Scientist: How does a small helical binder cover a patch of aromatic and aliphatic side chains while also satisfying the backbone and charged groups around it? That is the problem posed by this site on a DUF4326 domain-containing protein from Pseudonocardiaceae.

The target sequence is: MLAGDAVVVNVRKSGPHKHLVPWLASAGLLSYVGHAGNRHSWPQSDFANPYVREAKVDRQAMLRHYRDYLRGRDDLLDRLRAGELDGMALGCWCAPQPCHAEVLLEHAGSRA

The 63-residue starting minibinder is: MSAPKKILIILIKTYIRIKNLVDRNPSSVSSDILKLMKKIEKILDKGEKEVDKLEEEEKKRNQ

Structure prediction before any mutation:
Amino acid sequence: MLAGDAVVVNVRKSGPHKHLVPWLASAGLLSYVGHAGNRHSWPQSDFANPYVREAKVDRQAMLRHYRDYLRGRDDLLDRLRAGELDGMALGCWCAPQPCHAEVLLEHAGSRA
Amino acid sequence: MSAPKKILIILIKTYIRIKNLVDRNPSSVSSDILKLMKKIEKILDKGEKEVDKLEEEEKKRNQ
């Protein structure tokens, strides 16, 4: 049960999860969900947040907009239902602050 | 996947969830909880090395 739940990690090399992220990545448990052009040279994620600028002004509005955006992306919802992110550490840049990865968690499993 | 690795992954994920909550509201937890979290982080680092060692040993036996 809890082993199958996804979590959100901050992938910043000096961030709060810096000692865990490299191991999770080497173990095949890290799914990056952000934009290309990052310090890890990771490619664009299809799950990336199109409302990054809004997060700096109104984070709660950004979360609502990403949730609505994701509801309209049946292709992404199909991948989530297929388990693409199940049990993974979802890599983003915002933790501990909530980000679009928290919304992805809602679809990666049954959550209230 | 080995049982030690499955256990470590559970512990790491649980720790991450707790750390995210604590870091979001650090004044909401006692100093004892903060001390415990530091101890857990060190244990997880050791666990990572032990699991990696066990996997290397298993690979050699299964060549």

Colleague: Every structure and outcome here is computed, and none is measured. Each candidate is compared with the working design, the best one so far.

Scientist: What happens with Lys19 to Phe, in the binder's first helix?

Colleague: It is predicted to be harmless, with no real gain. Lysine rests against target Pro16, and phenylalanine adds His17. That histidine trades contacts with binder Ile16 and Asn20 for Tyr15 and Glu41, so the changes may cancel. Lys19 stays.

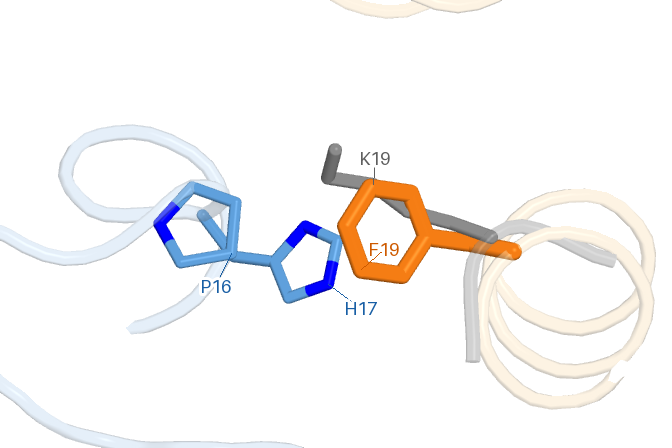
Lys19 to Phe beside target Pro16 and His17, with the old side chain gray, the new one orange and target residues blue. Only one of the repeated predictions is pictured each time, with dashes for its possible hydrogen bonds; a bond that most other predictions lack is treated as absent in the text.

Scientist: And Leu8 to Asn, earlier in that helix?

Colleague: That candidate is a far poorer predicted binder. Leucine lies against target Trp23, and with asparagine the model finds no reliable placement. A polar amide is probably a poor cover for the indole ring.

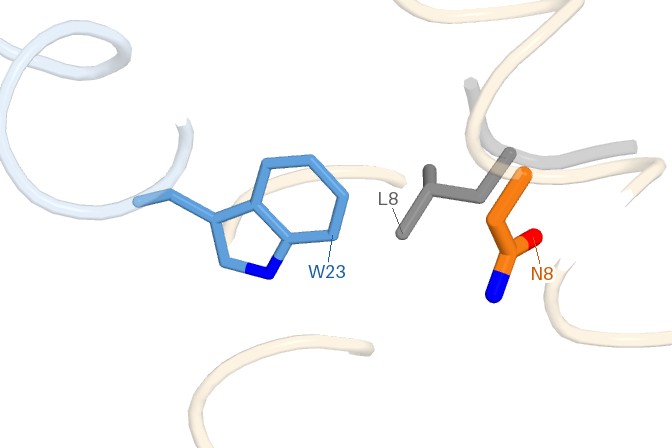
Leu8 to Asn near target Trp23.

Scientist: What about Asp52 to Ser, in the second helix?

Colleague: It is computed to be unfavorable. Aspartate hydrogen-bonds to target Trp23, presumably at the indole NH, while the shorter serine hardly reaches it.

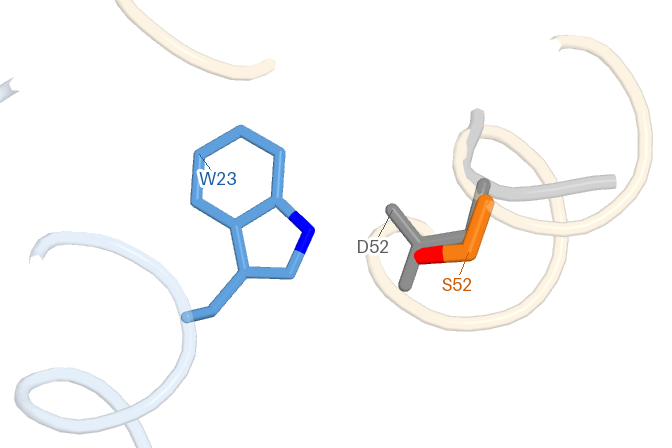
Asp52 to Ser near target Trp23.

Scientist: How does Arg24 to Ala fare, back in the first helix?

Colleague: The candidate is less likely to bind, by the model. Arginine hydrogen-bonds to the backbone of target Pro96 and forms a salt bridge with Glu102. Alanine can do neither and only grazes the proline.

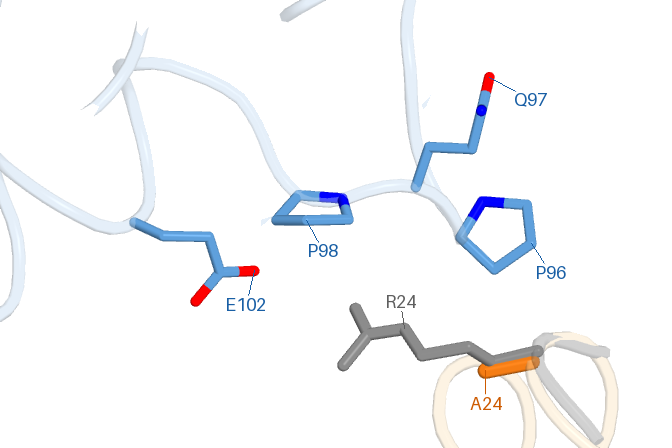
Arg24 to Ala, with target Pro96, Gln97, Pro98 and Glu102.

Scientist: Suppose the substitution is Ile12 to Leu?

Colleague: The prediction is that it is very harmful. Isoleucine nestles among target Leu20, Trp23 and Leu24, whereas leucine yields no trustworthy complex. The two are isomers, so this hydrophobic spot seems sensitive to where the side chain branches.

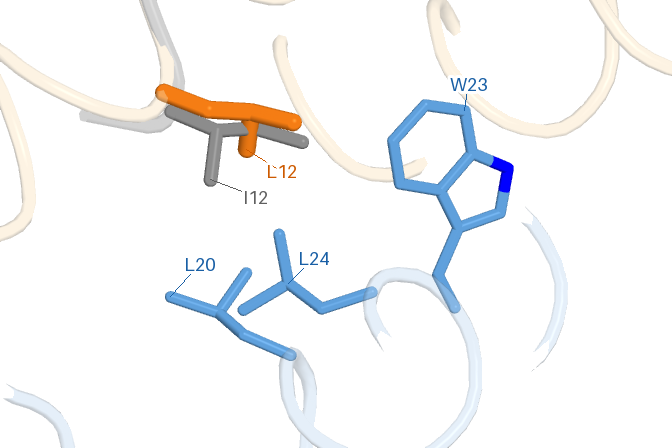
Ile12 to Leu among target Leu20, Trp23 and Leu24.

Scientist: What does Arg24 to His do?

Colleague: It makes a much poorer predicted binder, and the model cannot settle on a pose. Histidine is shorter and mostly neutral, so it probably cannot replace arginine's links to target Pro96 and Glu102. The contacts don't explain why it costs more than alanine.

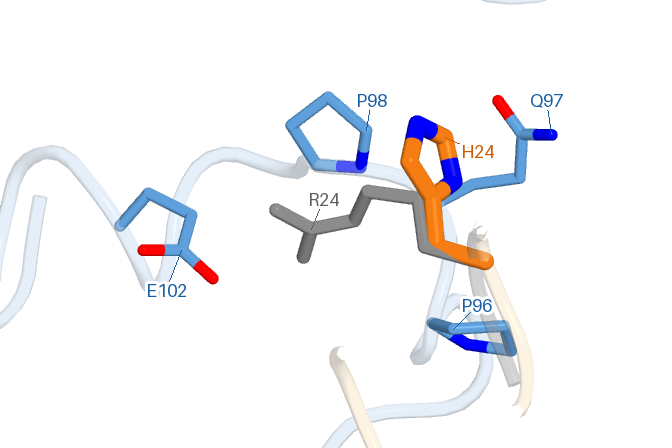
Arg24 to His, with target Pro96, Gln97, Pro98 and Glu102.

Scientist: And Arg17 to Tyr together with Asp52 to Glu?

Colleague: That pair is computed to be strongly unfavorable, leaving no dependable pose. Arg17 hydrogen-bonds to the backbone of target Asp5 and leans on Val7, while Asp52 bonds to Trp23. A rigid ring or a longer acid could each upset that geometry, so neither can be singled out.

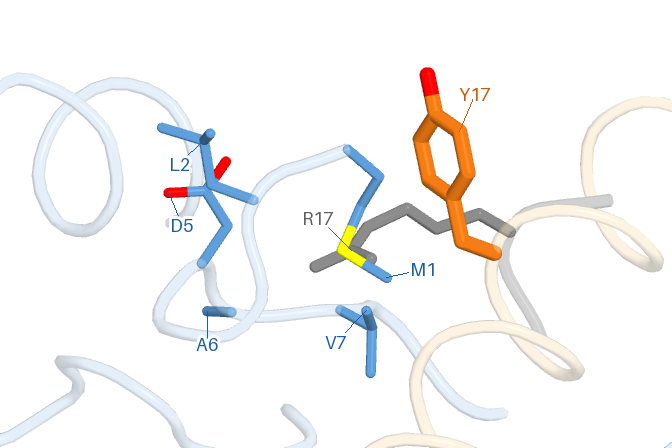
Arg17 to Tyr, with target Met1, Leu2, Asp5, Ala6 and Val7.

Scientist: How about Lys5 to Arg with Leu44 to Pro, one in each helix?

Colleague: Together they are predicted to be harmful. Proline meets target Leu20 more closely than leucine does, and binder Glu48 gains a hydrogen bond to Trp23. But Arg5 loses lysine's contact with that ring, as do binder Leu8 and Ile9. Proline may distort its helix, though its effect isn't isolated.

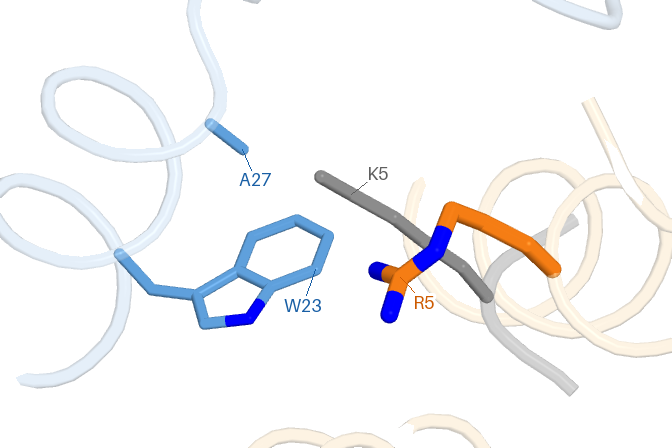
Lys5 to Arg near target Trp23 and Ala27.

Scientist: What comes of Lys19 to Glu?

Colleague: By the model, binding becomes far less likely. Lysine's contact with target Pro16 gives way to an uncertain placement of the whole binder. Since neutral phenylalanine is tolerated, the trouble is probably the added negative charge more than the missing positive one.

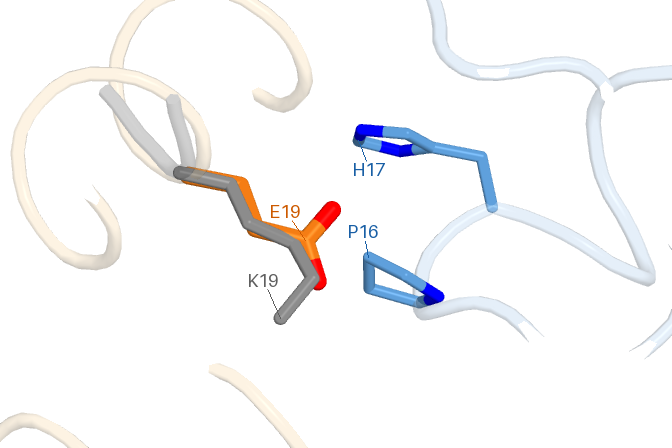
Lys19 to Glu beside target Pro16 and His17.

Scientist: And Ile16 to Leu, in the first helix?

Colleague: This is a poorer predicted binder. Isoleucine touches target Val7, Val9, His17 and Leu20. Leucine keeps the last two but loses the strand valines, suggesting that branching near the backbone fits better. The starting sequence is still the working design.

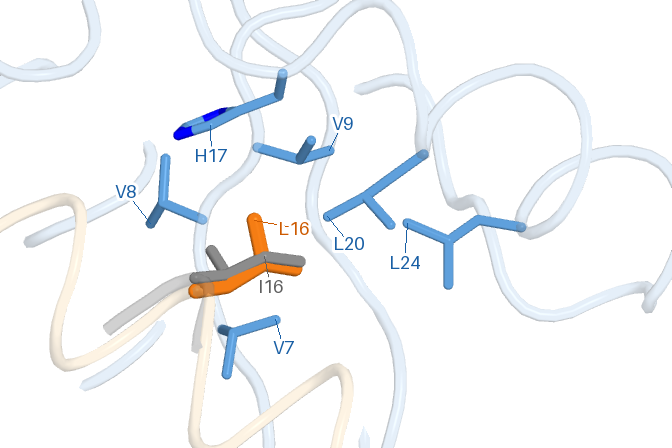
Ile16 to Leu, with target Val7, Val9, His17 and Leu20.

Scientist: What about Glu48 to Leu, in the second helix?

Colleague: The computed effect is neutral. Both side chains lie against target Trp23, so the charge appears dispensable. Binder Ile12 slips off target Leu24 without evident cost. Glu48 remains.

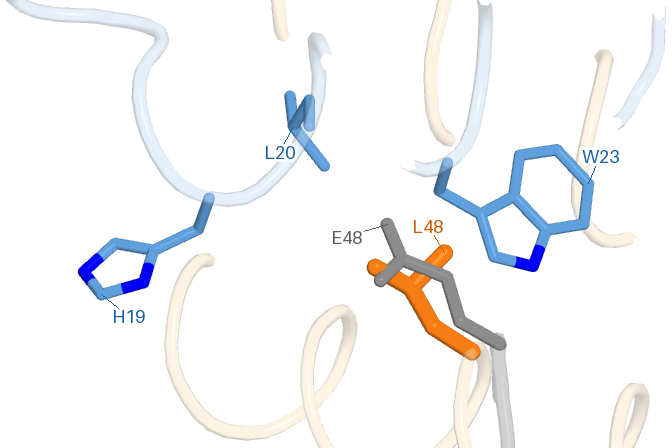
Glu48 to Leu, with target His19, Leu20 and Trp23.

Scientist: How does Lys13 to Phe turn out, in the first helix?

Colleague: It is a better predicted binder and becomes the working design. Lysine hydrogen-bonds to the backbone of target Ala3 and Gly87 and touches Val7. Phenylalanine gives up those bonds but spreads across Met1, Val7, Gly87, Met88 and Ala89. Covering this largely nonpolar surface apparently outweighs the loss.

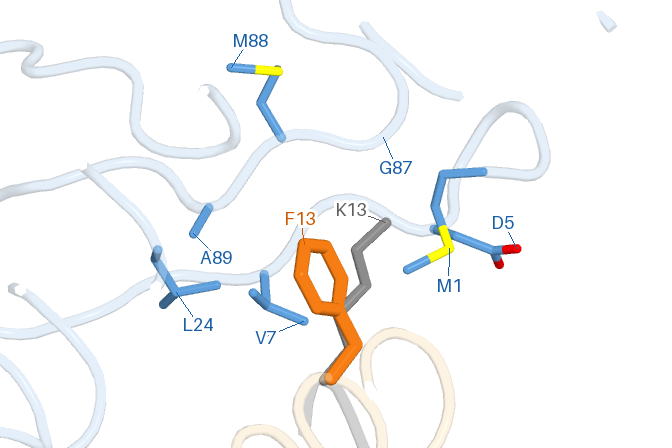
Lys13 to Phe, with target Met1, Val7, Gly87, Met88 and Ala89.

Scientist: And Lys5 to Met combined with Arg17 to Asp?

Colleague: The combination is predicted to be very harmful. Methionine keeps the contact with target Trp23. Aspartate, however, exchanges arginine's hold on target Asp5 and Val7 for a contact with Leu2, and binder Ile16 leaves His17. An acid near Asp5 is the likelier cause, though neither substitution appears alone.

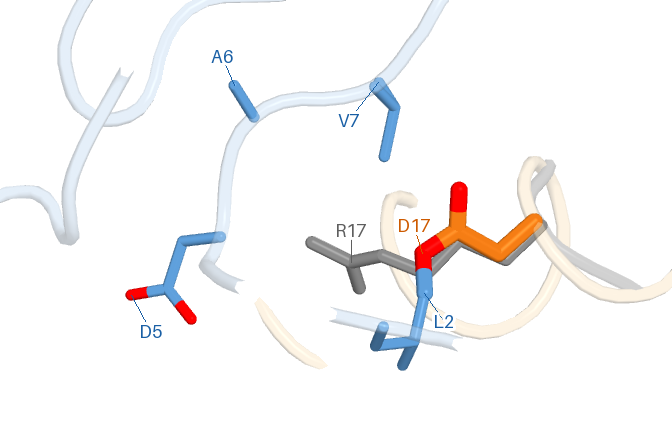
Arg17 to Asp, with target Leu2, Asp5, Ala6 and Val7.

Scientist: What does Glu48 to Gln do?

Colleague: The candidate is about as likely to bind, by the model. Glutamine rests on target Trp23 just as glutamate and leucine do, which again suggests that charge matters little here. The working design keeps Glu48.

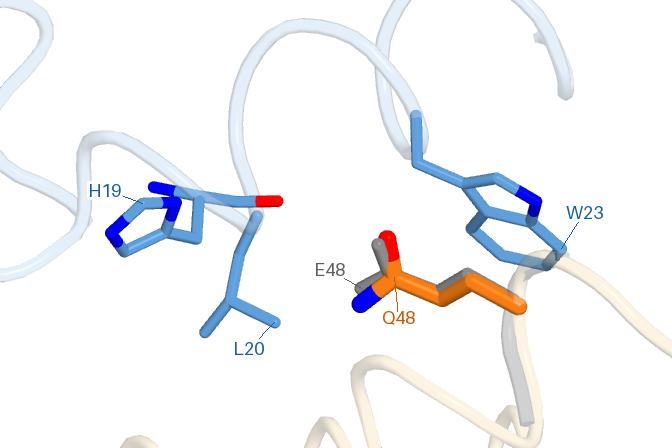
Glu48 to Gln, with target His19, Leu20 and Trp23.

Scientist: And Phe13 to Gln?

Colleague: That is computed to be highly unfavorable. Glutamine keeps target Val7 and hydrogen-bonds to the Asp5 backbone, but uncovers Met1, Gly87, Met88 and Ala89. As with lysine, polar bonding seems a weak replacement for the ring's coverage.

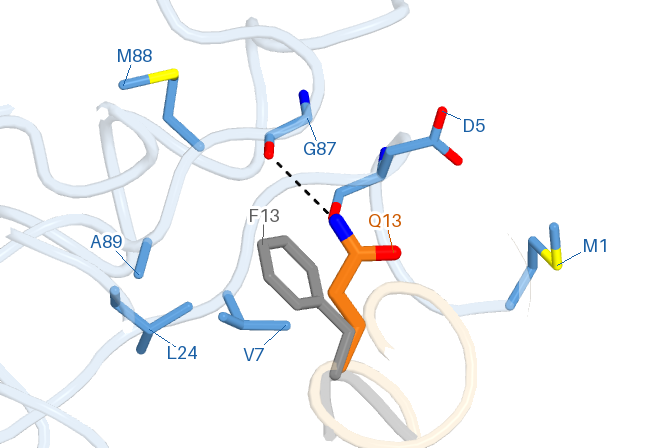
Phe13 to Gln, with target Met1, Asp5, Val7, Gly87, Met88 and Ala89.

Scientist: What about Ile16 to Val with Asp45 to Ile?

Colleague: The pair is predicted to be helpful and enters the working design. Valine, branched like isoleucine, lets go of target Leu20 but keeps His17 and the Val7 and Val9 contacts that leucine loses. In the second helix, Asp45 has no lasting partner, whereas isoleucine reaches target His19. Binder Ile12 also regains Leu24. The credit cannot be divided between the substitutions.

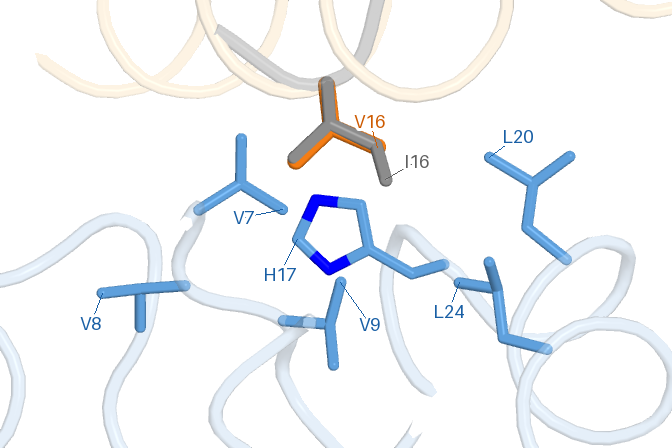
Ile16 to Val, with target Val7, Val9, His17, Leu20 and Leu24.

Scientist: Which design is best overall?

Colleague: That one, carrying Phe13, Val16 and Ile45. It is a far better predicted binder than the start, with a confidently modelled interface.

Its sequence is: MSAPKKILIILIFTYVRIKNLVDRNPSSVSSDILKLMKKIEKILIKGEKEVDKLEEEEKKRNQ

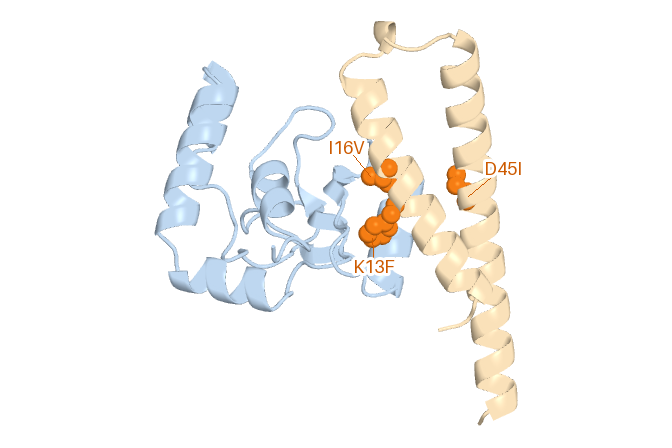
The final complex, with the target pale blue, the binder pale orange and the substituted side chains as orange spheres.

Scientist: So what does this target want from a binder?

Colleague: The predictions favor a well-fitted hydrophobic face on the first helix: Leu8 against target Trp23, Ile12 among Leu20, Trp23 and Leu24, Phe13 over the patch around Met88, and a beta-branched residue at 16 against Val7 and Val9. Around it they favor Arg24 reaching target Glu102, Asp52 bonding to Trp23, and probably Arg17 at the Asp5 backbone. Ile45 against target His19 may help, and position 48 is permissive.

They disfavor polar residues at binder positions 8 and 13, leucine at 12 or 16, glutamate at 19, and shorter side chains at 24 or 52. Aspartate or tyrosine at 17 and proline at 44 are suspect, but only on evidence from paired substitutions.